# Side-chain replacements in a nanobody against a Flavobacterium DUF4249 protein

The target is a DUF4249 family protein from Flavobacterium.

Target sequence: MEFNGKELRAETTIPESVSIKELAIEKIDDFKRKIGIAFIDPDSKNYYQIATKIVGKDSLFIPTLYGTIDDETFTTKNVKLNLLKGIQFYPVENTETYFPSGKIVEVKLRTLEKKSYEFWNSWQNDILNGQNPLFPATFNLKSNIKGGLGIWAGYGADTKVIKMK

Starting nanobody, numbered sequentially along the chain: QVQLVESGGGLVQAGGSLRLSCAASGSLSNVIRIGWYRQAPGKQRELVAVIGLRRYTRYADSVEGRSTISSDNAKNTVYLQLSSLKPEDTAVYYCNAQLLGGDIIGDIDDYWGQGTQVTVSS

Co-folded model of the target and the binder:
Amino acid sequence: MEFNGKELRAETTIPESVSIKELAIEKIDDFKRKIGIAFIDPDSKNYYQIATKIVGKDSLFIPTLYGTIDDETFTTKNVKLNLLKGIQFYPVENTETYFPSGKIVEVKLRTLEKKSYEFWNSWQNDILNGQNPLFPATFNLKSNIKGGLGIWAGYGADTKVIKMK
Amino acid sequence: QVQLVESGGGLVQAGGSLRLSCAASGSLSNVIRIGWYRQAPGKQRELVAVIGLRRYTRYADSVEGRSTISSDNAKNTVYLQLSSLKPEDTAVYYCNAQLLGGDIIGDIDDYWGQGTQVTVSS
């Protein structure tokens, strides 16, 4: 059995996935919907990322605003969150955080390794703080993430689909 | 918590201009949008202009081309400049701030000012 770092460079640890228990829709107005997500946070330490993909509009899953989360933040194991649509990096579009009615949305709940969480949390903070209209922050993103991140970084995932009725 | 105080309303002749100010105070780091809404008597409150994440601005069709939303970050103040005013611009103008927060992650809290009256005479 190799306990040293010799084999660690060749191995990837994939955090165990956590299942989405429920997706819920709240009507905001005729054109806008809010998505809620519910899941059970296990006793083990977890780092989460929630991402969405609007079918027919988005080409990739986009992390939601505030959707990169240390489970230390939760006050209960029965987690309920609201999803705020993330910002597509290219091209930059309007900053609407609600989801369009009539669209199908894929929702992904990821479990991340700590280093992946640290990167995505830094990304999340730069978006939120750097976009504040009253308190612009220094943009400090170190590097871009390629489309293959999930494979290289290794993450657990569960995906559900919901229509924005 | 955020407090919003509007100023700059008043009576103005058609064709004139006004600059509305919204002074914000309190915990501003979680603000994702600040905007101006207006409500004429007997009508629903409607968006006039908003500035949001990545400094996008959006304007209602009724004021596009004759309004500008801007901010002075040193004063924590958002301005709405309206020009070529028309009698149909008569309304109470409200400042609104949307913040990330609340008890549930992903909640948006809305904060509203008390409003400032704009009256455009013909």
């Amino acid at each position: 059995m190799e306990f040293n770092g010799k084999e660690l460079r060749a191995e990837t640890t994939i955090p165990e996935s956590v299942s989405i228990k429920e997706l819920a829709i709240e009507k905001i107005d005729d054109f806008k919907r809010k998505i809620g997500i519910a899941f059970i946070d296990p006793d083990s330490k977890n780092y989460y990322q929630i991402a969405t993909k609007i079918v027919g509009k988005d080409s990739l899953f986009i992390p939601t605003l505030y959707g990169t989360i240390d489970d230390e933040t939760f006050t209960t194991k029965n987690v309920k969150l609201n999803l705020l649509k993330g910002i597509q990096f290219y091209p930059v579009e309007n900053t609407e955080t609600y989801f369009p009615s009539g669209k199908i949305v894929e929702v992904k709940l990821r479990t991340l390794e700590k280093k992946s969480y640290e990167f995505w949390n830094s990304w999340q903070n730069d978006i939120l703080n750097g976009q504040n209209p009253l308190f612009p922050a220094t943009f400090n993103l170190k590097s871009n993430i390629k489309g293959g991140l999930g494979i290289w970084a290794g993450y657990g995932a569960d995906t559900k689909v919901i229509k924005m009725k | 918590q955020v407090q919003l105080v509007e100023s700059g309303g008043g009576l103005v002749q058609a064709g004139g201009s006004l600059r509305l100010s919204c002074a914000a105070s309190g915990s501003l780091s979680n603000v994702i949008r600040i905007g101006w809404y207006r409500q004429a008597p007997g009508k629903q409150r409607e968006l006039v202009a908003v500035i949001g994440l990545r400094r996008y601005t959006r304007y209602a069709d009724s004021v596009e081309g004759r309004s500008t939303i801007s901010s002075d970050n040193a004063k924590n103040t958002v301005y709405l400049q309206l020009s070529s005013l028309k009698p149909e611009d008569t309304a109470v103008y409200y400042c609104n701030a949307q913040l990330l927060g609340g008890d549930i992650i992903g909640d948006i809290d809305d904060y509203w000012g008390q409003g400032t009256q704009v009256t455009v005479s013909s």

All structures and changes in binding described here are predicted, and none has been measured.

## 1. Tyrosine 56 to phenylalanine

In the starting design, Tyr56 of CDR2 lies against target Val92, Glu93, Asn94 and Thr95. Phenylalanine removes its hydroxyl. The mutant scores above the start and becomes the incumbent. Phe56 retains only the contact with target Asn94, so the contacts do not explain the gain, though a ring without a hydroxyl may be easier to bury.

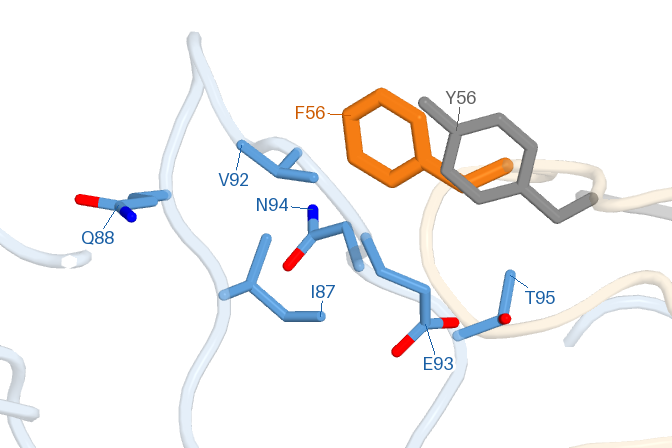
Tyrosine 56 (gray) to phenylalanine (orange), with target residues in blue, including Val92, Glu93, Asn94 and Thr95. Throughout, dashed lines are the polar contacts of just the one model drawn; some don't hold up in repeat predictions, and the text doesn't count them.

## 2. Arginine 58 to leucine

Arg58 of CDR2 rests on target Thr95 in the incumbent. Replacing it with the shorter, uncharged leucine gives a predicted loss, and arginine stays. Leu58 hardly reaches Thr95, which suggests that length is useful here.

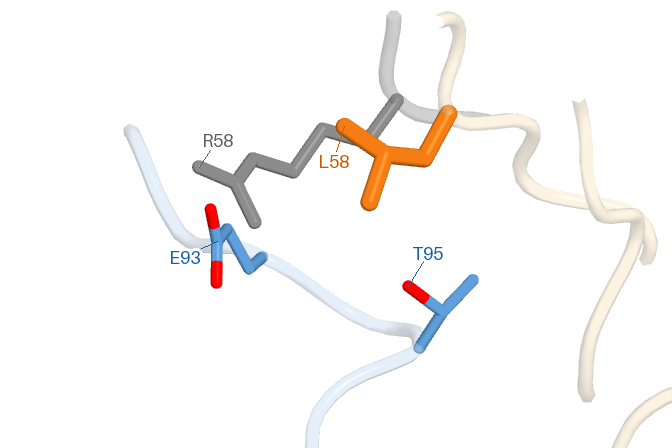
Arginine 58 to leucine, beside target Glu93 and Thr95.

## 3. Valine 31 to leucine

Val31 of CDR1 touches target Leu134 and makes a backbone hydrogen bond to target Asn132. The leucine mutant scores about level with the incumbent and is not kept. It preserves both interactions and also reaches target Pro133, an addition that appears to be worth little.

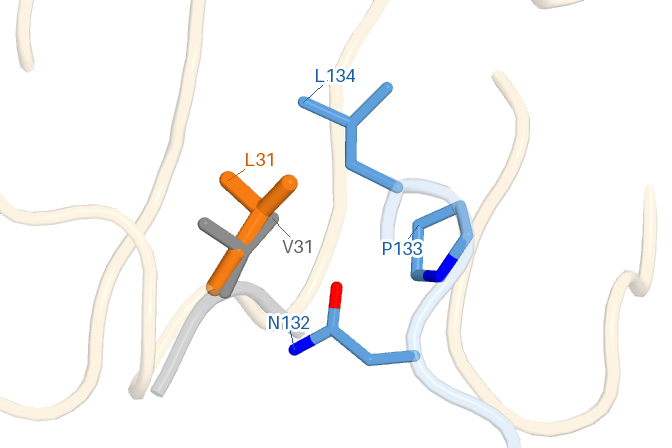
Valine 31 to leucine, with target Asn132, Pro133 and Leu134.

## 4. Leucine 28 to valine

Leu28, also in CDR1, contacts target Leu134. Shortening it to valine leaves predicted binding essentially unchanged, and the incumbent stands. Val28 touches target Leu134 and Phe135, while target Asn132 gains a contact with binder Leu53 and loses its hydrogen bond to binder Val31. These changes may cancel.

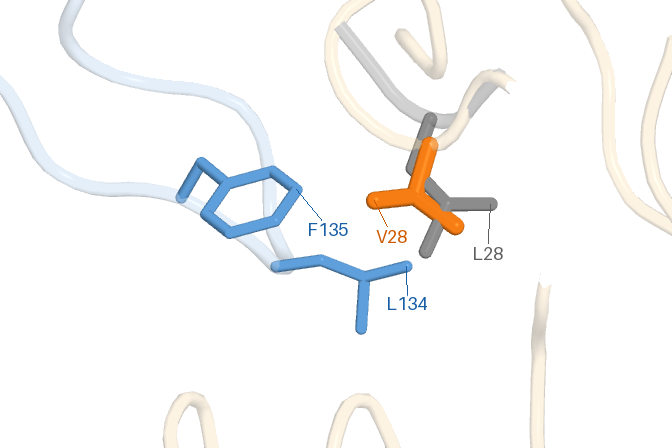
Leucine 28 to valine, near target Leu134 and Phe135.

## 5. Isoleucine 105 to methionine

Ile105 of CDR3 sits against target Tyr66 and Leu81, and its backbone hydrogen-bonds to that of target Asn82. With methionine here, the nanobody is expected to be a weaker binder, so isoleucine is retained. The mutant's placement is too uncertain for contacts to be assigned. A flexible, unbranched chain may be less able to hold the extended backbone that isoleucine favors.

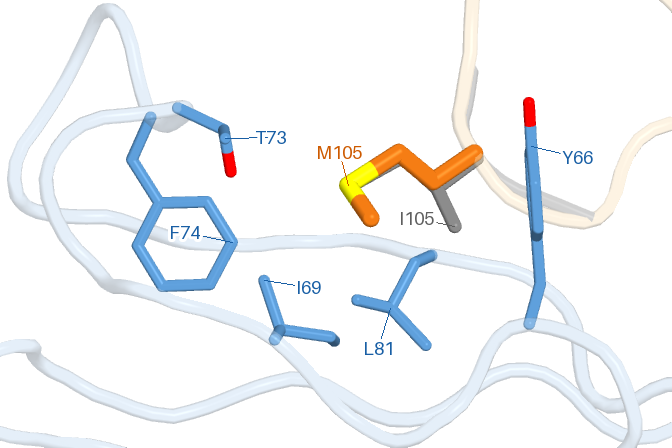
Isoleucine 105 to methionine, among target Tyr66, Ile69, Phe74 and Leu81.

## 6. Arginine 55 to serine

Arg55 of CDR2 only grazes target Gln131 and Pro133. The modelled interface deteriorates when the small, polar serine takes its place, and the replacement is dropped. Ser55 stays marginally in touch with Gln131, and binder Val50 loses its contact with target Thr95. The effect may be indirect, arising from how CDR2 is seated.

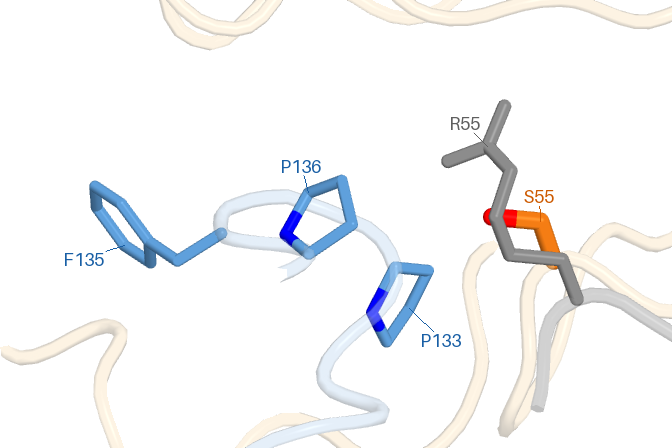
Arginine 55 to serine, with target Pro133, Phe135 and Pro136.

## 7. Isoleucine 105 to proline

This replacement puts a rigid ring into CDR3 where Ile105 meets target Tyr66 and Leu81 and pairs with the backbone of target Asn82. The predicted loss is large, and the incumbent is unchanged. No reliable model of the complex emerges. Proline lacks an amide hydrogen and restricts the main chain, either of which could disrupt the backbone pairing.

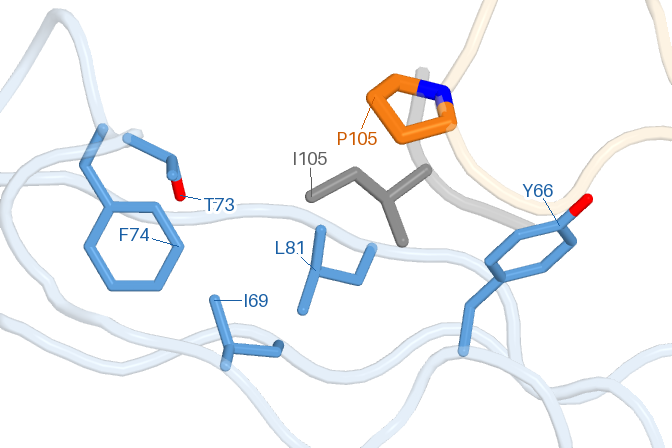
Isoleucine 105 to proline, near target Tyr66, Ile69, Phe74 and Leu81.

## 8. Isoleucine 105 to valine

Valine keeps the beta branch of binder Ile105 but trims one carbon from the side chain that contacts target Tyr66 and Leu81. The mutant scores far below the incumbent and is discarded. Its binding geometry is uncertain, so any explanation is tentative. Together with the methionine result, it suggests that the position needs both the reach and the branched shape of isoleucine.

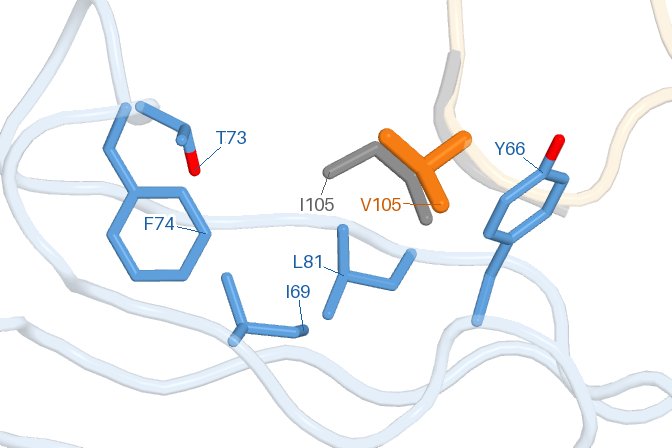
Isoleucine 105 to valine, with target Tyr66, Ile69, Phe74 and Leu81.

## 9. Glutamine 98 to glutamate

Gln98 of CDR3 makes only glancing contact with target Thr97. Glutamate, similar in shape but negatively charged, brings neither a clear predicted gain nor a loss and is not adopted. Glu98 hydrogen-bonds to Thr97, and binder Phe56 picks up target Val92 and Glu93. The cost of stripping water from a carboxylate may offset these additions.

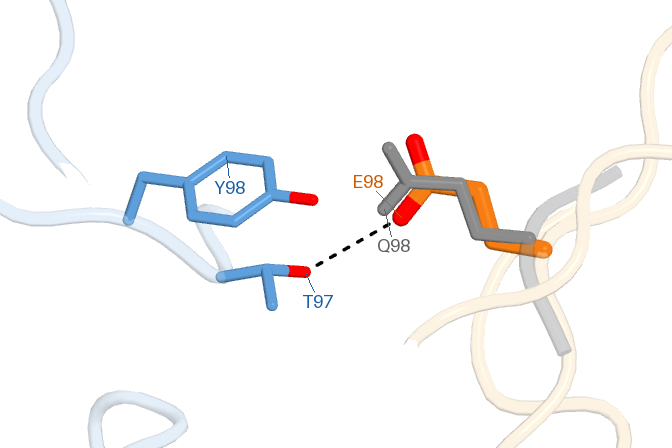
Glutamine 98 to glutamate, beside target Thr97 and Tyr98.

## 10. Isoleucine 108 to methionine

Ile108 of CDR3 nestles against target Leu84 and Tyr98. The methionine mutant is expected to be a much weaker binder, and isoleucine stays. The mutant cannot be positioned on the target with confidence. Since both residues are nonpolar, the compact, branched shape of isoleucine is probably what matters.

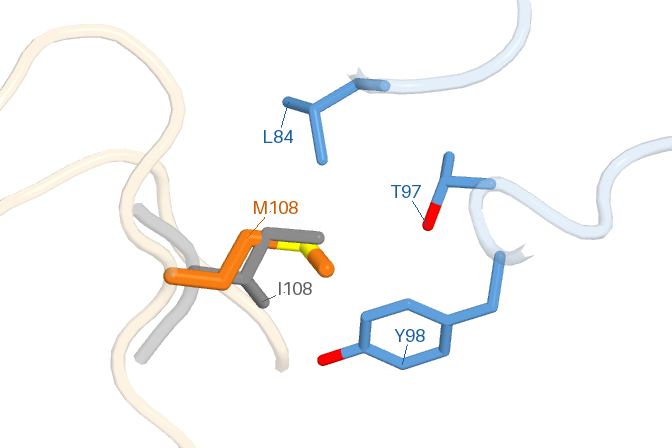
Isoleucine 108 to methionine, with target Leu84, Thr97 and Tyr98.

## 11. Isoleucine 34 to phenylalanine

Ile34 of CDR1 touches target Leu134. With phenylalanine in its place, the mutant scores below the incumbent and is set aside. Phe34 contacts target Pro133 as well as Leu134, so lost packing does not account for the result. The bulky ring may fit poorly among the nanobody's own residues.

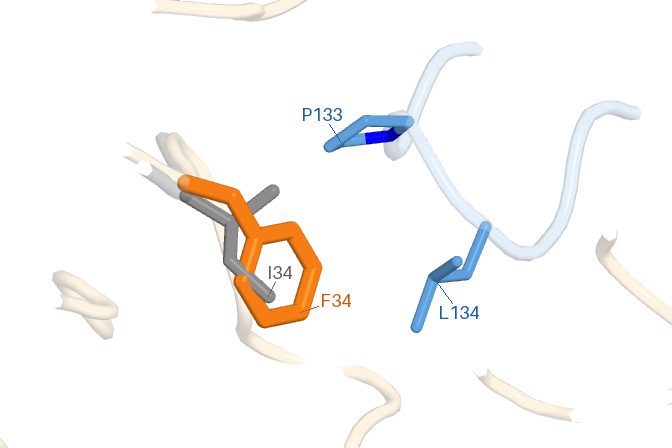
Isoleucine 34 to phenylalanine, near target Pro133 and Leu134.

## 12. Asparagine 30 to arginine

Asn30 of CDR1 just brushes target Asn132. With the longer, positively charged arginine, the modelled interface is about as good as before, and asparagine remains. Arg30 lies against target Tyr66 and hydrogen-bonds to it, but immobilizing so flexible a side chain may cost as much as these interactions return.

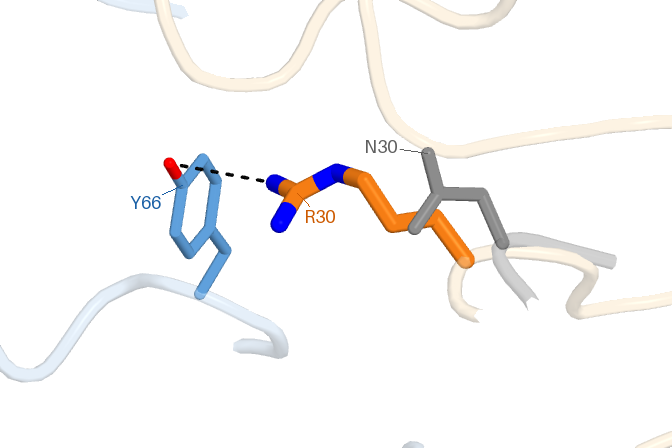
Asparagine 30 to arginine, beside target Tyr66.

## 13. Arginine 33 to phenylalanine

Arg33 of CDR1 hydrogen-bonds to the backbone of target Thr95 and forms a salt bridge with target Glu96. Phenylalanine produces a large predicted loss and is rejected. The resulting complex is too poorly defined to interpret. A nonpolar ring can supply neither of arginine's polar interactions, which is the likely cause.

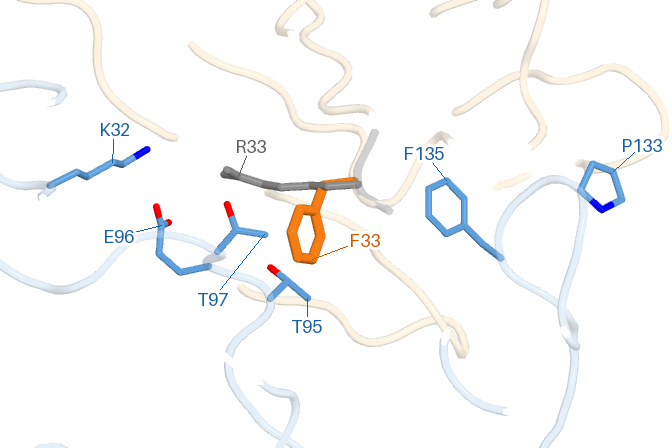
Arginine 33 to phenylalanine, with target residues including Thr95, Glu96 and Thr97.

## 14. Isoleucine 34 to leucine

Leucine moves the branch point of binder Ile34, which contacts target Leu134, without changing its size. Predicted binding is about the same, and the incumbent stands. Leu34 touches target Pro133 and Leu134, just as phenylalanine does. The different outcomes suggest that aliphatic size and shape count for more here than reaching Pro133.

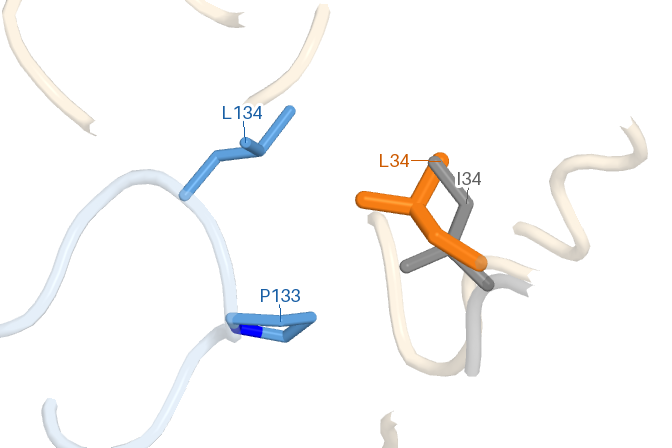
Isoleucine 34 to leucine, with target Pro133 and Leu134.

## 15. Glycine 52 to tyrosine

Gly52 of CDR2 has no side chain and scarcely meets target Gln131 and Pro133. Tyrosine adds a large aromatic ring. The modelled interface improves greatly, and this mutant, which also carries Phe56, becomes the incumbent.

Tyr52 settles against target Phe89 and Thr95, and the nanobody shifts on the target. Binder Arg33 gains packing and a further hydrogen bond with Thr95, and framework Gln44 reaches target Phe31. In exchange, binder Val31 loses its hydrogen bond to target Asn132, and binder Arg54 and Phe56 leave target Gln131 and Asn94, respectively. The gain probably reflects this new seating as well as the surface that the ring buries.

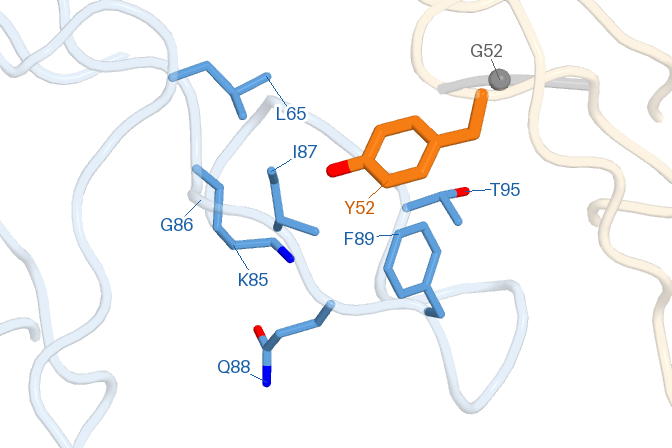
Glycine 52 to tyrosine, among target residues including Leu65, Ile87, Phe89 and Thr95.

## 16. Arginine 33 to tyrosine

In the shifted complex, binder Arg33 lies along target Thr95 and Glu96 and hydrogen-bonds to both the backbone and the side chain of Thr95. The tyrosine mutant scores far below the incumbent, so arginine is kept.

Tyr33 makes little contact with Thr95. Binder Phe56 gains target Ile87 and Val92, but binder Gln44, Leu47 and Tyr52 lose target Phe31, Val92 and Phe89, respectively. As with phenylalanine, a rigid ring seems unable to reproduce arginine's hydrogen bonding, even when it bears a hydroxyl.

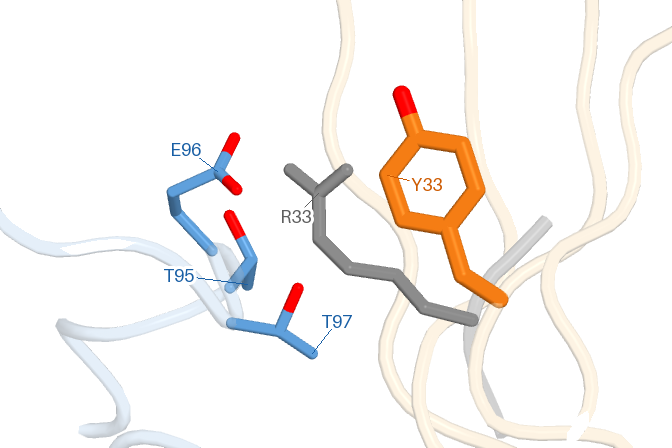
Arginine 33 to tyrosine, beside target Thr95, Glu96 and Thr97.

## Final design and target preferences

The best design combines tyrosine 56 to phenylalanine with glycine 52 to tyrosine. Its interface is modelled with confidence, and it is expected to be a much stronger binder than the start.

Final sequence: QVQLVESGGGLVQAGGSLRLSCAASGSLSNVIRIGWYRQAPGKQRELVAVIYLRRFTRYADSVEGRSTISSDNAKNTVYLQLSSLKPEDTAVYYCNAQLLGGDIIGDIDDYWGQGTQVTVSS

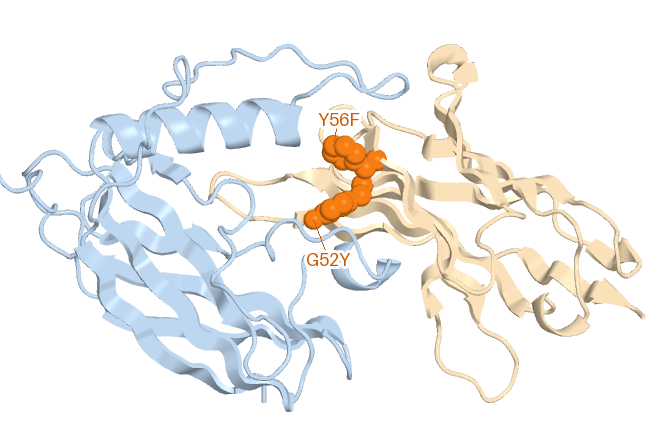
The final complex, with the target in pale blue, the binder in pale orange and the replaced side chains, Tyr52 and Phe56, as orange spheres.

The predictions favor a binder that gathers CDR2 around target Phe89 and Thr95. Tyrosine at binder position 52 gives the largest gain and touches both, while binder Phe56 and Arg58 also lie against Phe89. Position 33 calls for arginine, a long hydrogen-bond donor that engages target Thr95 beside the acidic Glu96.

In CDR3, the models favor isoleucine at both 105 and 108. In the final complex, Ile105 covers target Ile69 and Leu81 while pairing with the backbone of target Asn82, and Ile108 covers target Leu84. The other nonpolar residues tried at these positions all give predicted losses.

The predictions also argue against aromatic rings at binder position 33, phenylalanine at 34, and shorter, neutral replacements for Arg55 or Arg58. Extra contacts from positions 28, 30, 31 and 98, tried before the shift, bring no clear predicted benefit, so an added contact alone is a poor reason to keep a replacement.